# A nanobody against a Polynucleobacter HPF/RaiA family protein

A surface that sets greasy aromatic rings beside charged lysines and polar amides poses a mixed problem: a binder must cover the rings without depriving the polar groups of hydrogen-bonding partners. The target here, an HPF/RaiA family ribosome-associated protein from Polynucleobacter, presented such a site. All structures and effects on binding were computed, and none was measured.

Target sequence: MNLVLEAGGVIEPEFKVFVQNRVQFSLKKLFWLVHKIKVKYSVEVHSRTACNQICSIEIQTVNCRPIEVSITAKDQRTALEMGLRKIHKLLQKTFHQSQQYGRISRRILR

Starting nanobody: QVQLVESGGGLVQAGGSLRLSCAASGATSSINAMTWFRQAPGKEREFVAAVFIGDGDTTYLPSVKGRFTISRDNAKNTVYLQMSSLKPEDTAVYYCGGYEYDPDTGGLSPRYWGQGTQVTVSS

Structure prediction before any mutation:
Amino acid sequence: MNLVLEAGGVIEPEFKVFVQNRVQFSLKKLFWLVHKIKVKYSVEVHSRTACNQICSIEIQTVNCRPIEVSITAKDQRTALEMGLRKIHKLLQKTFHQSQQYGRISRRILR
Amino acid sequence: QVQLVESGGGLVQAGGSLRLSCAASGATSSINAMTWFRQAPGKEREFVAAVFIGDGDTTYLPSVKGRFTISRDNAKNTVYLQMSSLKPEDTAVYYCGGYEYDPDTGGLSPRYWGQGTQVTVSS
């Protein structure tokens, strides 16, 4: 699993370690599905509320279609945690769907 | 440097059982997870099961959960895959893998592979 972290210019080393640890913990039992994970932070341009932090999480899977989520929250930690919970569910769903097609050839069904 | 050697493969009838072993030797303290993968002819290598060295937690390919059990003997540096209720579709070469944490990528990376052991399930 390869983690890429991007932001619009504010990434402290301690925050990078925090993101790495949270990704590893959240995706621990699904590590074999994940080829690459990209976490991107941005700020909602027109928001005047405290809820303006955007965390986008994109996963390239080993044998399944890629998945992506985007979460807006009050801070970067909250956006990451919500995003990782959603990613975990989507990884399992996408894998189960790929197993159904793998059992029955898509070419035969056409 | 780590070496992984699988054993215990063979021919078995459908519904039967088999236990695979993976003996690890060398600088094994760097390994964070031990895994089993399998590869059938003409197919890509497929994850089967893993055991995490730090806490003993396990995870399985959904299609083998309930039929296969991965376990580890820490004293022997050996990982087992107990396979039961075997099906013809379980026919493959089974590979033992060793994963290490790579601080540069921030995740587990496959570093070591065994030579594989053949499992053949006849109908």
């Amino acid at each position: 699993m390869n983690l890429v972290l991007e932001a619009g210019g504010v990434i402290e080393p301690e925050f990078k370690v925090f993101v790495q640890n949270r990704v590893q913990f959240s995706l621990k039992k699904l590590f074999w599905l994940v080829h690459k994970i990209k976490v991107k932070y941005s700020v909602e341009v027109h928001s005047r509320t405290a809820c303006n932090q955007i965390c986008s999480i994109e996963i390239q899977t080993v044998n399944c279609r890629p998945i992506e989520v985007s979460i807006t929250a009050k801070d970067q930690r909250t956006a990451l945690e919500m995003g990782l919970r959603k990613i975990h569910k989507l990884l399992q769903k996408t894998f189960h769907q790929s197993q159904q097609y793998g059992r029955i050839s898509r070419r035969i069904l056409r | 440097q780590v070496q992984l050697v699988e054993s215990g493969g063979g021919l078995v009838q459908a519904g039967g059982s088999l236990r695979l072993s993976c003996a690890a030797s060398g600088a094994t303290s760097s390994i964070n997870a031990m895994t089993w993968f399998r590869q059938a002819p003409g197919k890509e290598r497929e994850f089967v099961a893993a055991v995490f060295i730090g806490d003993g937690d396990t995870t399985y390919l959904p299609s083998v959960k309930g039929r296969f059990t991965i376990s580890r003997d820490n004293a022997k540096n050996t990982v087992y895959l107990q396979m039961s209720s075997l099906k013809p579709e379980d026919t493959a070469v089974y590979y033992c893998g060793g994963y290490e944490y790579d601080p540069d990528t921030g995740g587990l990376s496959p570093r070591y592979w065994g030579q594989g052991t053949q499992v053949t399930v006849s109908s």

Numbering is sequential along each chain and follows no antibody scheme. Initially, the nanobody's Thr35, Phe47, Ala50, Phe52, Tyr99 and Leu108 surrounded the target's helical Phe31. CDR2 faced target Lys28 and Lys29, framework residues covered Trp32 and Phe95, and CDR3 lay along Gln24 and the N-terminus. Each round mutated the best design so far, the incumbent, and was compared with it.

## The CDR2 and CDR3 contact surfaces

Round 1 introduced Y101H/L108A into CDR3, and the modelled interface deteriorated sharply. Tyr101 had rested against target Gln24, while Leu108 had touched Phe31 and formed a backbone hydrogen bond with Met1. Both replacements were smaller and plausibly left gaps, but the variant could not be placed reliably on the target.

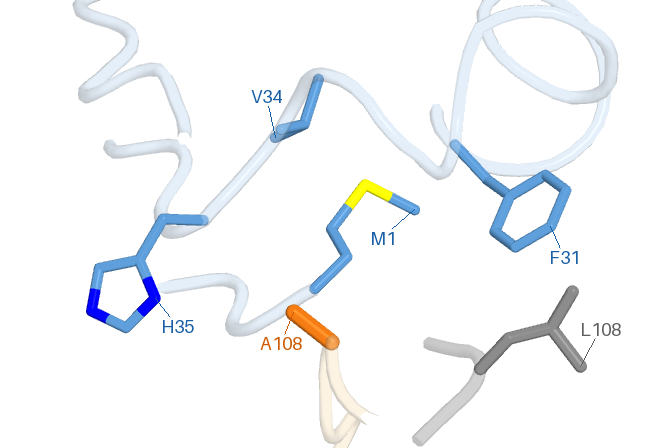
L108A overlaid on the earlier pose near target Met1, Phe31, Val34 and His35, with the old side chain gray, the new one orange and target residues blue. These views use one predicted model apiece and draw its polar contacts as dashes; the text goes by what most predictions agree on, which may be fewer bonds.

In round 2, A50I/D55S in CDR2 also caused a large deterioration and left the binding mode uncertain. Ala50 had sat against target Phe31, where a branched isoleucine may not fit. Serine could not reproduce the salt bridge from Asp55 to target Lys28, so either mutation could have been responsible.

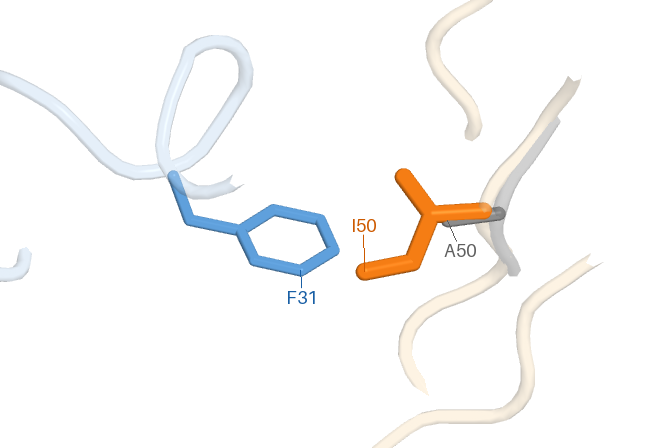
A50I overlaid on the earlier pose beside target Phe31.

With T58I/G106I in round 3, the modelled interface became much poorer, and no dependable pose emerged. Thr58 in CDR2 had only grazed target Lys29, whereas the backbone of Gly106 in CDR3 had hydrogen-bonded to Gln24. Glycine can adopt backbone angles that strain other residues, which this loop may have needed.

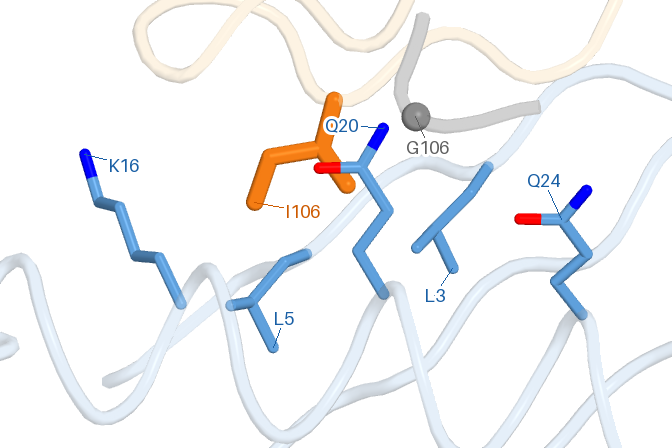
G106I with target Leu3, Leu5, Lys16, Gln20 and Gln24.

Round 4 tested D57L/G106S, and the modelled interface again deteriorated greatly. Leucine removed the CDR2 carboxylate that had paired with both Lys28 and Lys29 of the target. Even a small serine might have disturbed the Gly106 backbone bond to Gln24, although no trustworthy complex was available to show this.

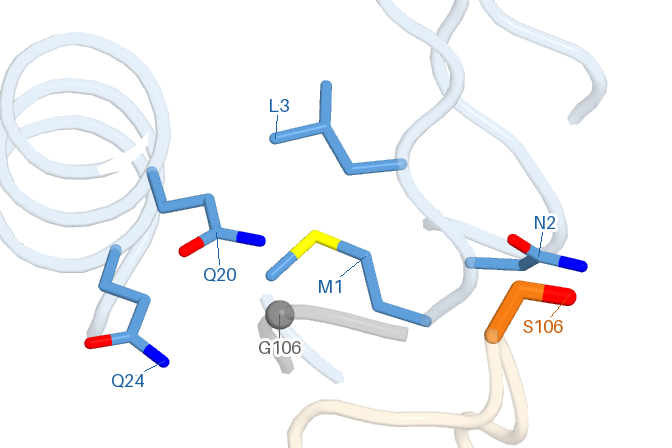
G106S overlaid on the earlier pose near the target's N-terminal residues, Gln20 and Gln24.

T58N/G107T, in round 5, made the modelled interface worse. Asn58 remained marginal to target Lys29. Gly107 had scarcely reached target Met1 and Gln24, while Thr107 contacted Met1 and Asn2 and hydrogen-bonded to the Met1 backbone. The pose shifted, bringing binder Leu61 against Gln99 but breaking the bonds from binder Thr59 and Thr105 to the backbones of Lys29 and Leu3. These losses may have outweighed the gains.

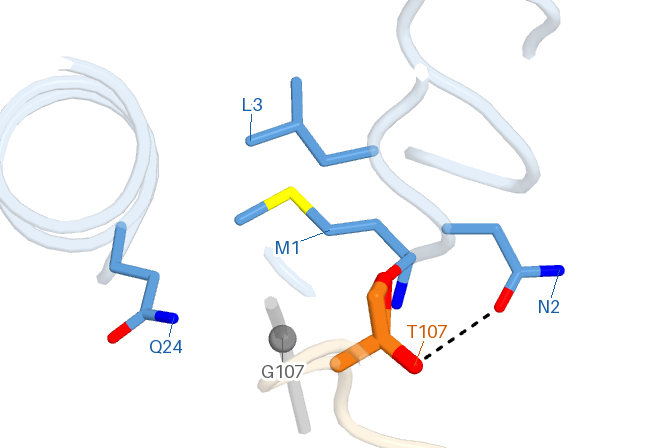
G107T with target Met1, Asn2, Leu3 and Gln24.

## CDR3 and the ring around Phe31

Round 6 combined Y99W/L108P, and the modelled interface deteriorated severely, with no credible placement. Both original side chains had touched target Phe31. Tryptophan demands more room than tyrosine, and proline restricts the backbone and lacks an amide hydrogen, potentially upsetting the bond between Leu108 and target Met1.

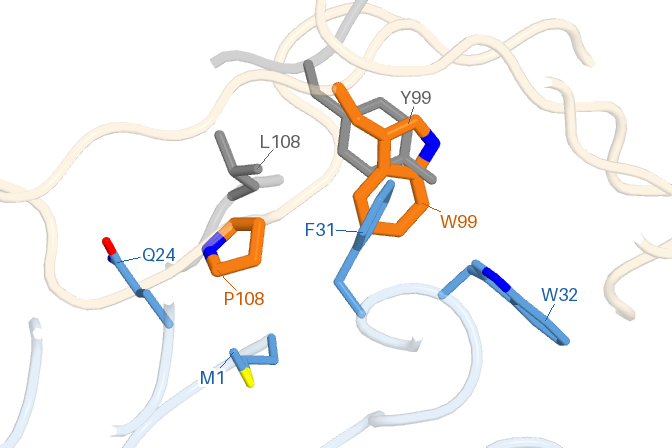
L108P and Y99W with target Met1, Gln24, Phe31 and Trp32.

A similarly large deterioration followed Y101W/G106V in round 7. Both positions had engaged target Gln24, one through its ring and the other through its backbone. Enlarging them together may have crowded that part of the helix, but the variant's pose was too uncertain to tell.

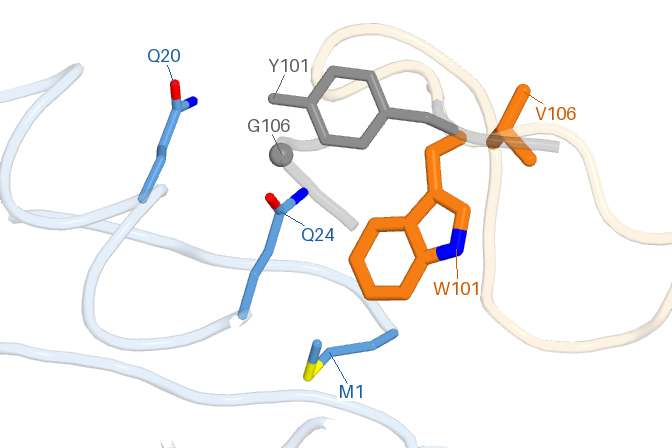
Y101W and G106V overlaid on the earlier pose near target Met1, Gln20 and Gln24.

In round 8, Y99W/G107Y worsened the modelled interface. Trp99 kept the contact with target Phe31 and added Trp32, while Tyr107 lay against Met1 and Gln24, which glycine had only brushed. In the shifted pose, binder Pro62 reached His96 and Tyr101 hydrogen-bonded to Gln24, but Thr105 lost its backbone bond to Leu3. The larger rings may have added contact at the expense of the loop's alignment.

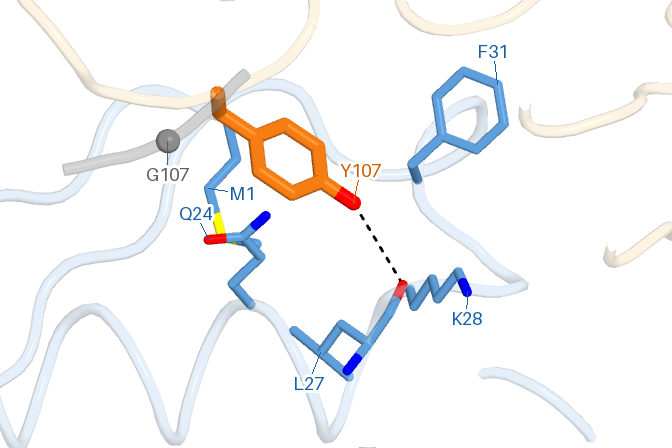
G107Y with target Met1, Gln24, Leu27, Lys28 and Phe31.

F52I/Y99H followed in round 9, and the modelled interface deteriorated markedly, leaving no convincing pose. Phe52 had spanned target Lys28 and Phe31, with Tyr99 also bordering Phe31. Isoleucine lacks a flat aromatic face and histidine is smaller and more polar than tyrosine, so the pair probably covered Phe31 less well.

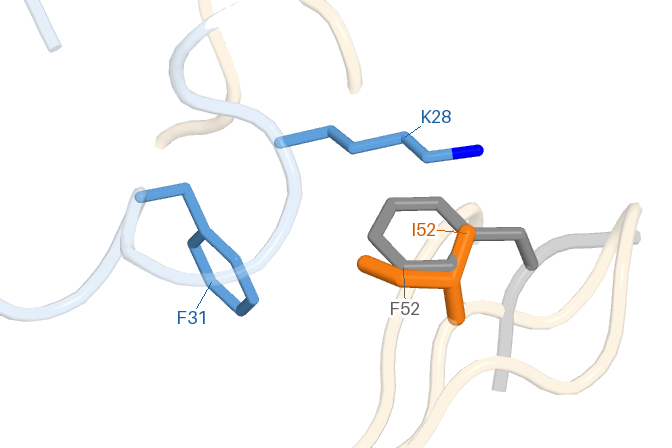
F52I with target Lys28 and Phe31.

Round 10 brought Y101T/G106L and a poorer modelled interface. Both positions left target Gln24: Thr101 hydrogen-bonded to Gln20, and Leu106 met Lys16. As the binder moved, its Phe52, Asp57 and Thr58 gained contacts with Gln24, Lys28 and Lys29, respectively. However, Ala50 left Phe31, Leu61 left Phe95, and Thr105 lost its bond to Leu3, suggesting that the new footing compromised the old.

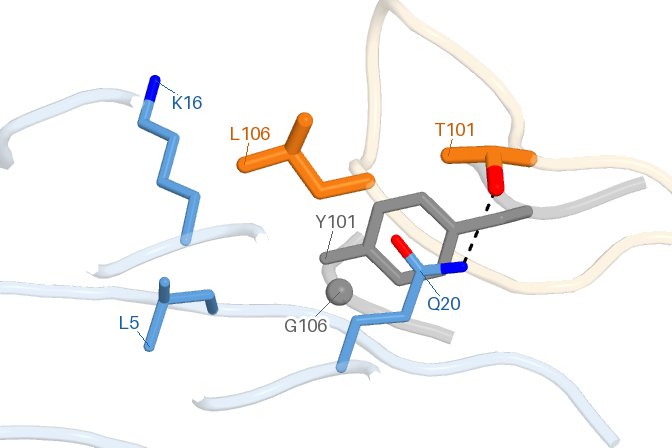
G106L and Y101T near target Leu5, Lys16 and Gln20, with the old binder overlaid on the new pose.

## The CDR1 and CDR2 periphery

With N32D/G54S in round 11, the modelled interface improved, and this variant became the incumbent. Neither position 32 in CDR1 nor position 54 in CDR2 touched the target consistently before or after, so the contacts did not explain the gain. Added negative charge near a lysine-rich surface, or a less flexible CDR2, might have contributed.

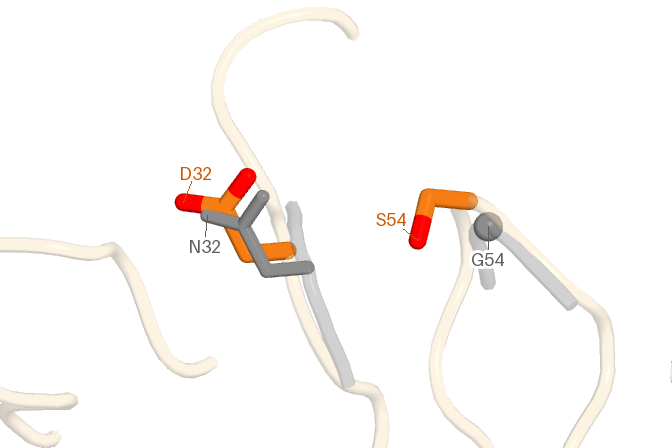
N32D and G54S, with no target residue close enough to be drawn.

## CDR3 and the lysine-facing edge of CDR2

Round 12 added Y99D/L108Q to the new incumbent, and the modelled interface deteriorated steeply. The variant had no well-defined pose. Two neighbours of target Phe31 had become charged or polar, and such groups are costly to strip of water against a ring that offers them no conventional hydrogen bond.

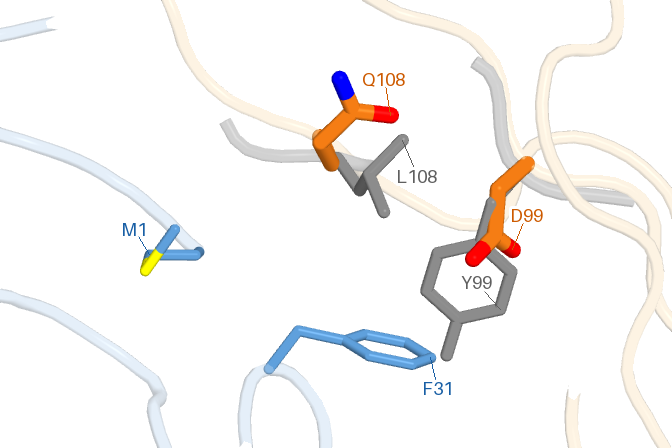
L108Q and Y99D overlaid on the earlier pose near target Met1 and Phe31.

T59R/T105P, in round 13, left the modelled interface far worse and the placement unresolved. Thr59 had touched target Lys29 and bonded to its backbone, and arginine put a long cation near that lysine. Proline may also have disrupted the backbone pairing of Thr105 with target Leu3.

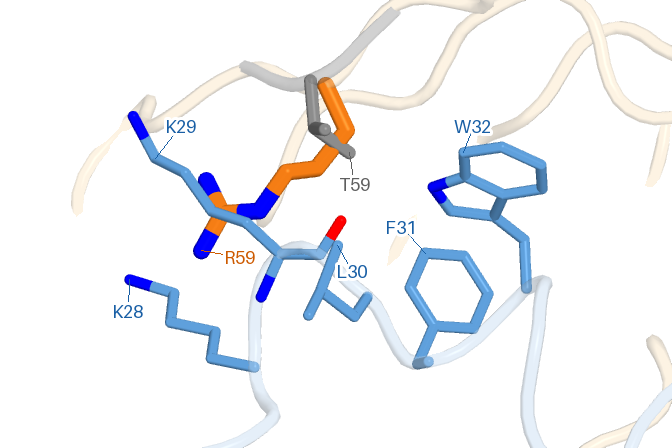
T59R overlaid on the earlier pose beside target Lys28, Lys29, Phe31 and Trp32.

In round 14, Y101H/G107W produced a large deterioration of the modelled interface. Where Gly107 had just skimmed target Met1, Trp107 reached Gln24, Leu27 and Val34. His101, however, lost tyrosine's contact with Gln24 and found no stable partner. The pose shifted, separating binder Phe47 from Phe31, and Leu61 and Pro62 from Trp32. The bulky indole may have levered the framework away.

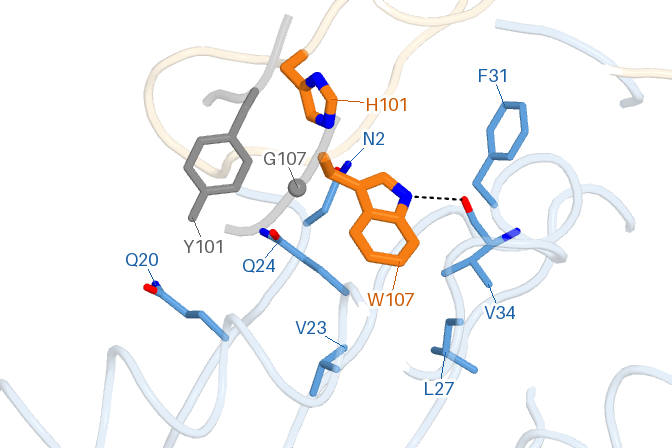
G107W and Y101H with target residues including Gln24, Leu27, Phe31 and Val34.

The modelled interface also deteriorated badly with T59K/G107M in round 15, which gave no reliable complex. Like arginine, Lys59 replaced a short hydrogen-bonding side chain with a positive charge beside target Lys29, suggesting repulsion. The effect of a flexible methionine in place of the nearly contact-free Gly107 could not be separated from this.

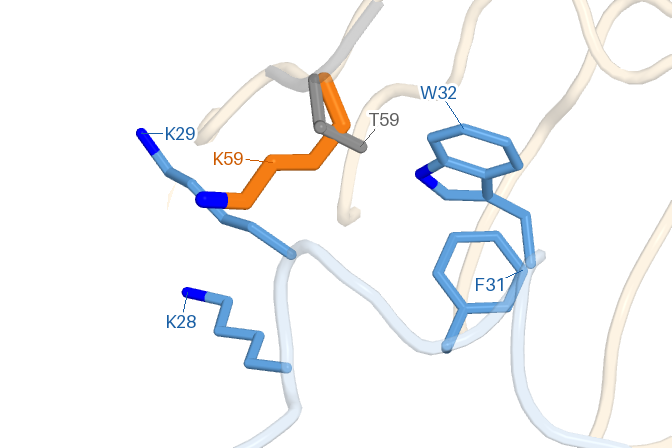
T59K overlaid on the earlier pose near target Lys28, Lys29, Phe31 and Trp32.

Round 16 introduced T105S/G107V, which improved the modelled interface and was carried forward. Thr105 had touched target Asn2 and paired with the Leu3 backbone, whereas Ser105 lay against Lys36 and paired with the backbone of Ile37, on a strand. Val107 turned a marginal contact with Met1 into nonpolar contacts with Val34 and Ile37.

The pose shifted: binder Pro103 bonded to the Met1 backbone, Thr35 regained contact with Phe31, and the Thr58 backbone bonded to Lys29. Binder Thr59 released Lys29, and Leu61 left Trp32. A compact hydrophobic anchor beside new backbone pairing plausibly explained the gain, although neither mutation was tested alone.

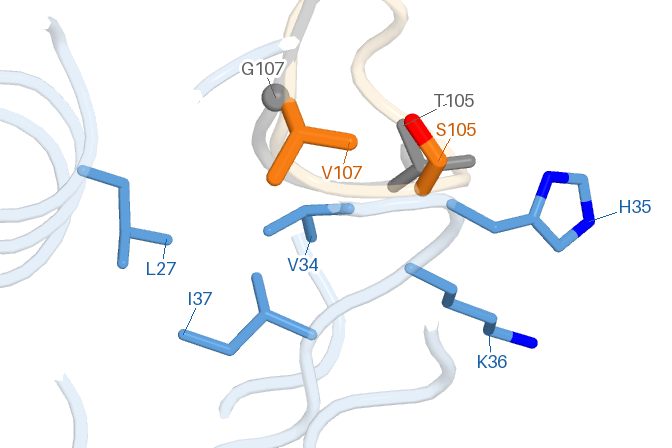
T105S and G107V near target Leu27, Val34, Lys36 and Ile37, with the old binder overlaid on the new pose.

## The loops near Lys28 and the N-terminus

In round 17, F52L/D104S made the modelled interface much worse. Leu52 still touched target Lys28 and Phe31, Ser104 made a backbone hydrogen bond to Asn2, and binder Tyr99 reached Trp32. Asp104 had only skirted target Met1, Asn2 and Lys36. These contacts did not account for the decline, though losing an aromatic face or a negative charge may have mattered.

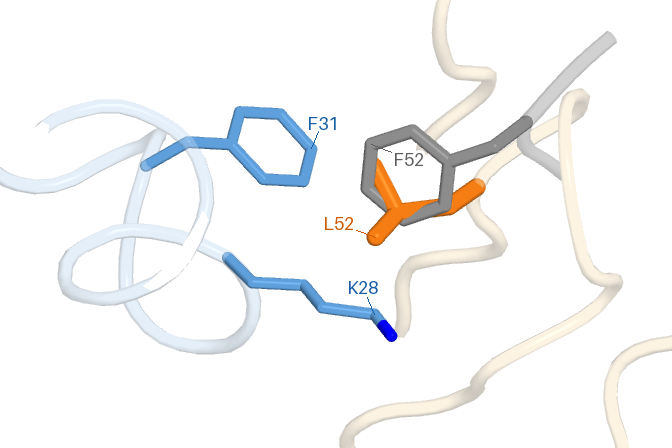
F52L with target Lys28 and Phe31.

Round 18 tested F52D/T58D, and the modelled interface deteriorated heavily, without a settled pose. Thr58 had bonded to target Lys29 through its backbone, an interaction that needs no charge. Although aspartates might seem suited to the nearby lysines, Asp52 removed the ring covering Lys28 and Phe31, a likely cost.

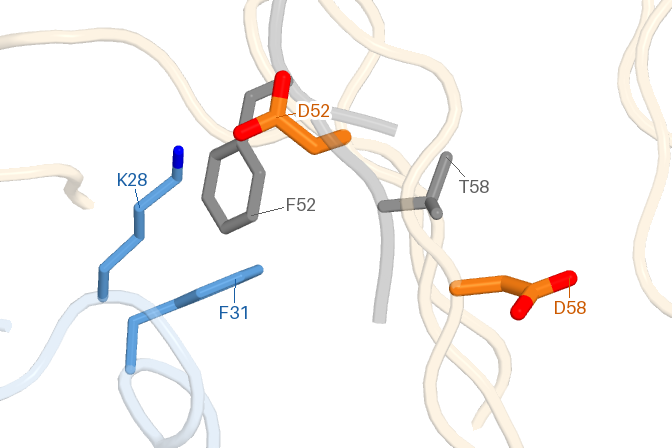
F52D and T58D with target Lys28 and Phe31.

## What the site favors

The best design was that of round 16, carrying N32D/G54S/T105S/G107V. Its modelled interface improved on the starting one and was predicted with moderate confidence.

Final nanobody: QVQLVESGGGLVQAGGSLRLSCAASGATSSIDAMTWFRQAPGKEREFVAAVFISDGDTTYLPSVKGRFTISRDNAKNTVYLQMSSLKPEDTAVYYCGGYEYDPDSGVLSPRYWGQGTQVTVSS

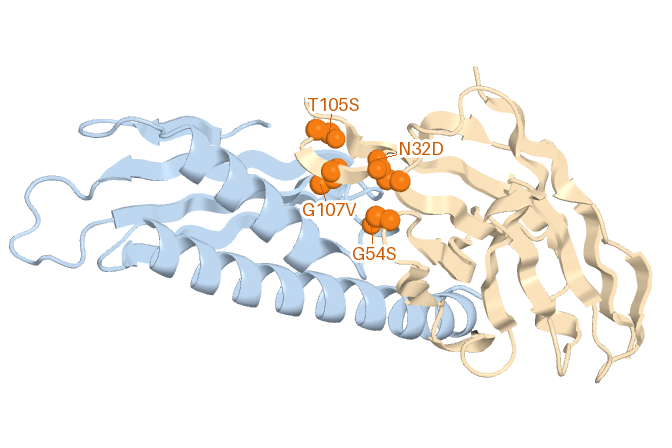
The final complex, with the target pale blue, the binder pale orange and the side chains that differ from the start as orange spheres.

Because mutations came in pairs, preferences at single positions remain inferences. The predictions favor a close, largely nonpolar enclosure of target Phe31, with aromatic Phe47, Phe52 and Tyr99, small Thr35 and Ala50, and aliphatic Leu108. They also favor retaining Asp55 and Asp57 opposite target Lys28 and Lys29, Tyr101 against Gln24, and Leu61 and Pro62 over Phe95. In CDR3, the preferred combination was Ser105 pairing with the target's Ile37 backbone, glycine at 106, and a compact valine at 107 against Val34 and Ile37. Asp32 and Ser54 were favored together without direct contact.

The predictions argue against new polar or charged groups around Phe31, positive charge at binder position 59, proline at 105 or 108, replacement of Gly106, and large side chains at 107. Extra contacts alone were not enough, since several variants gained them while losing backbone bonds or coverage of the target's aromatic residues.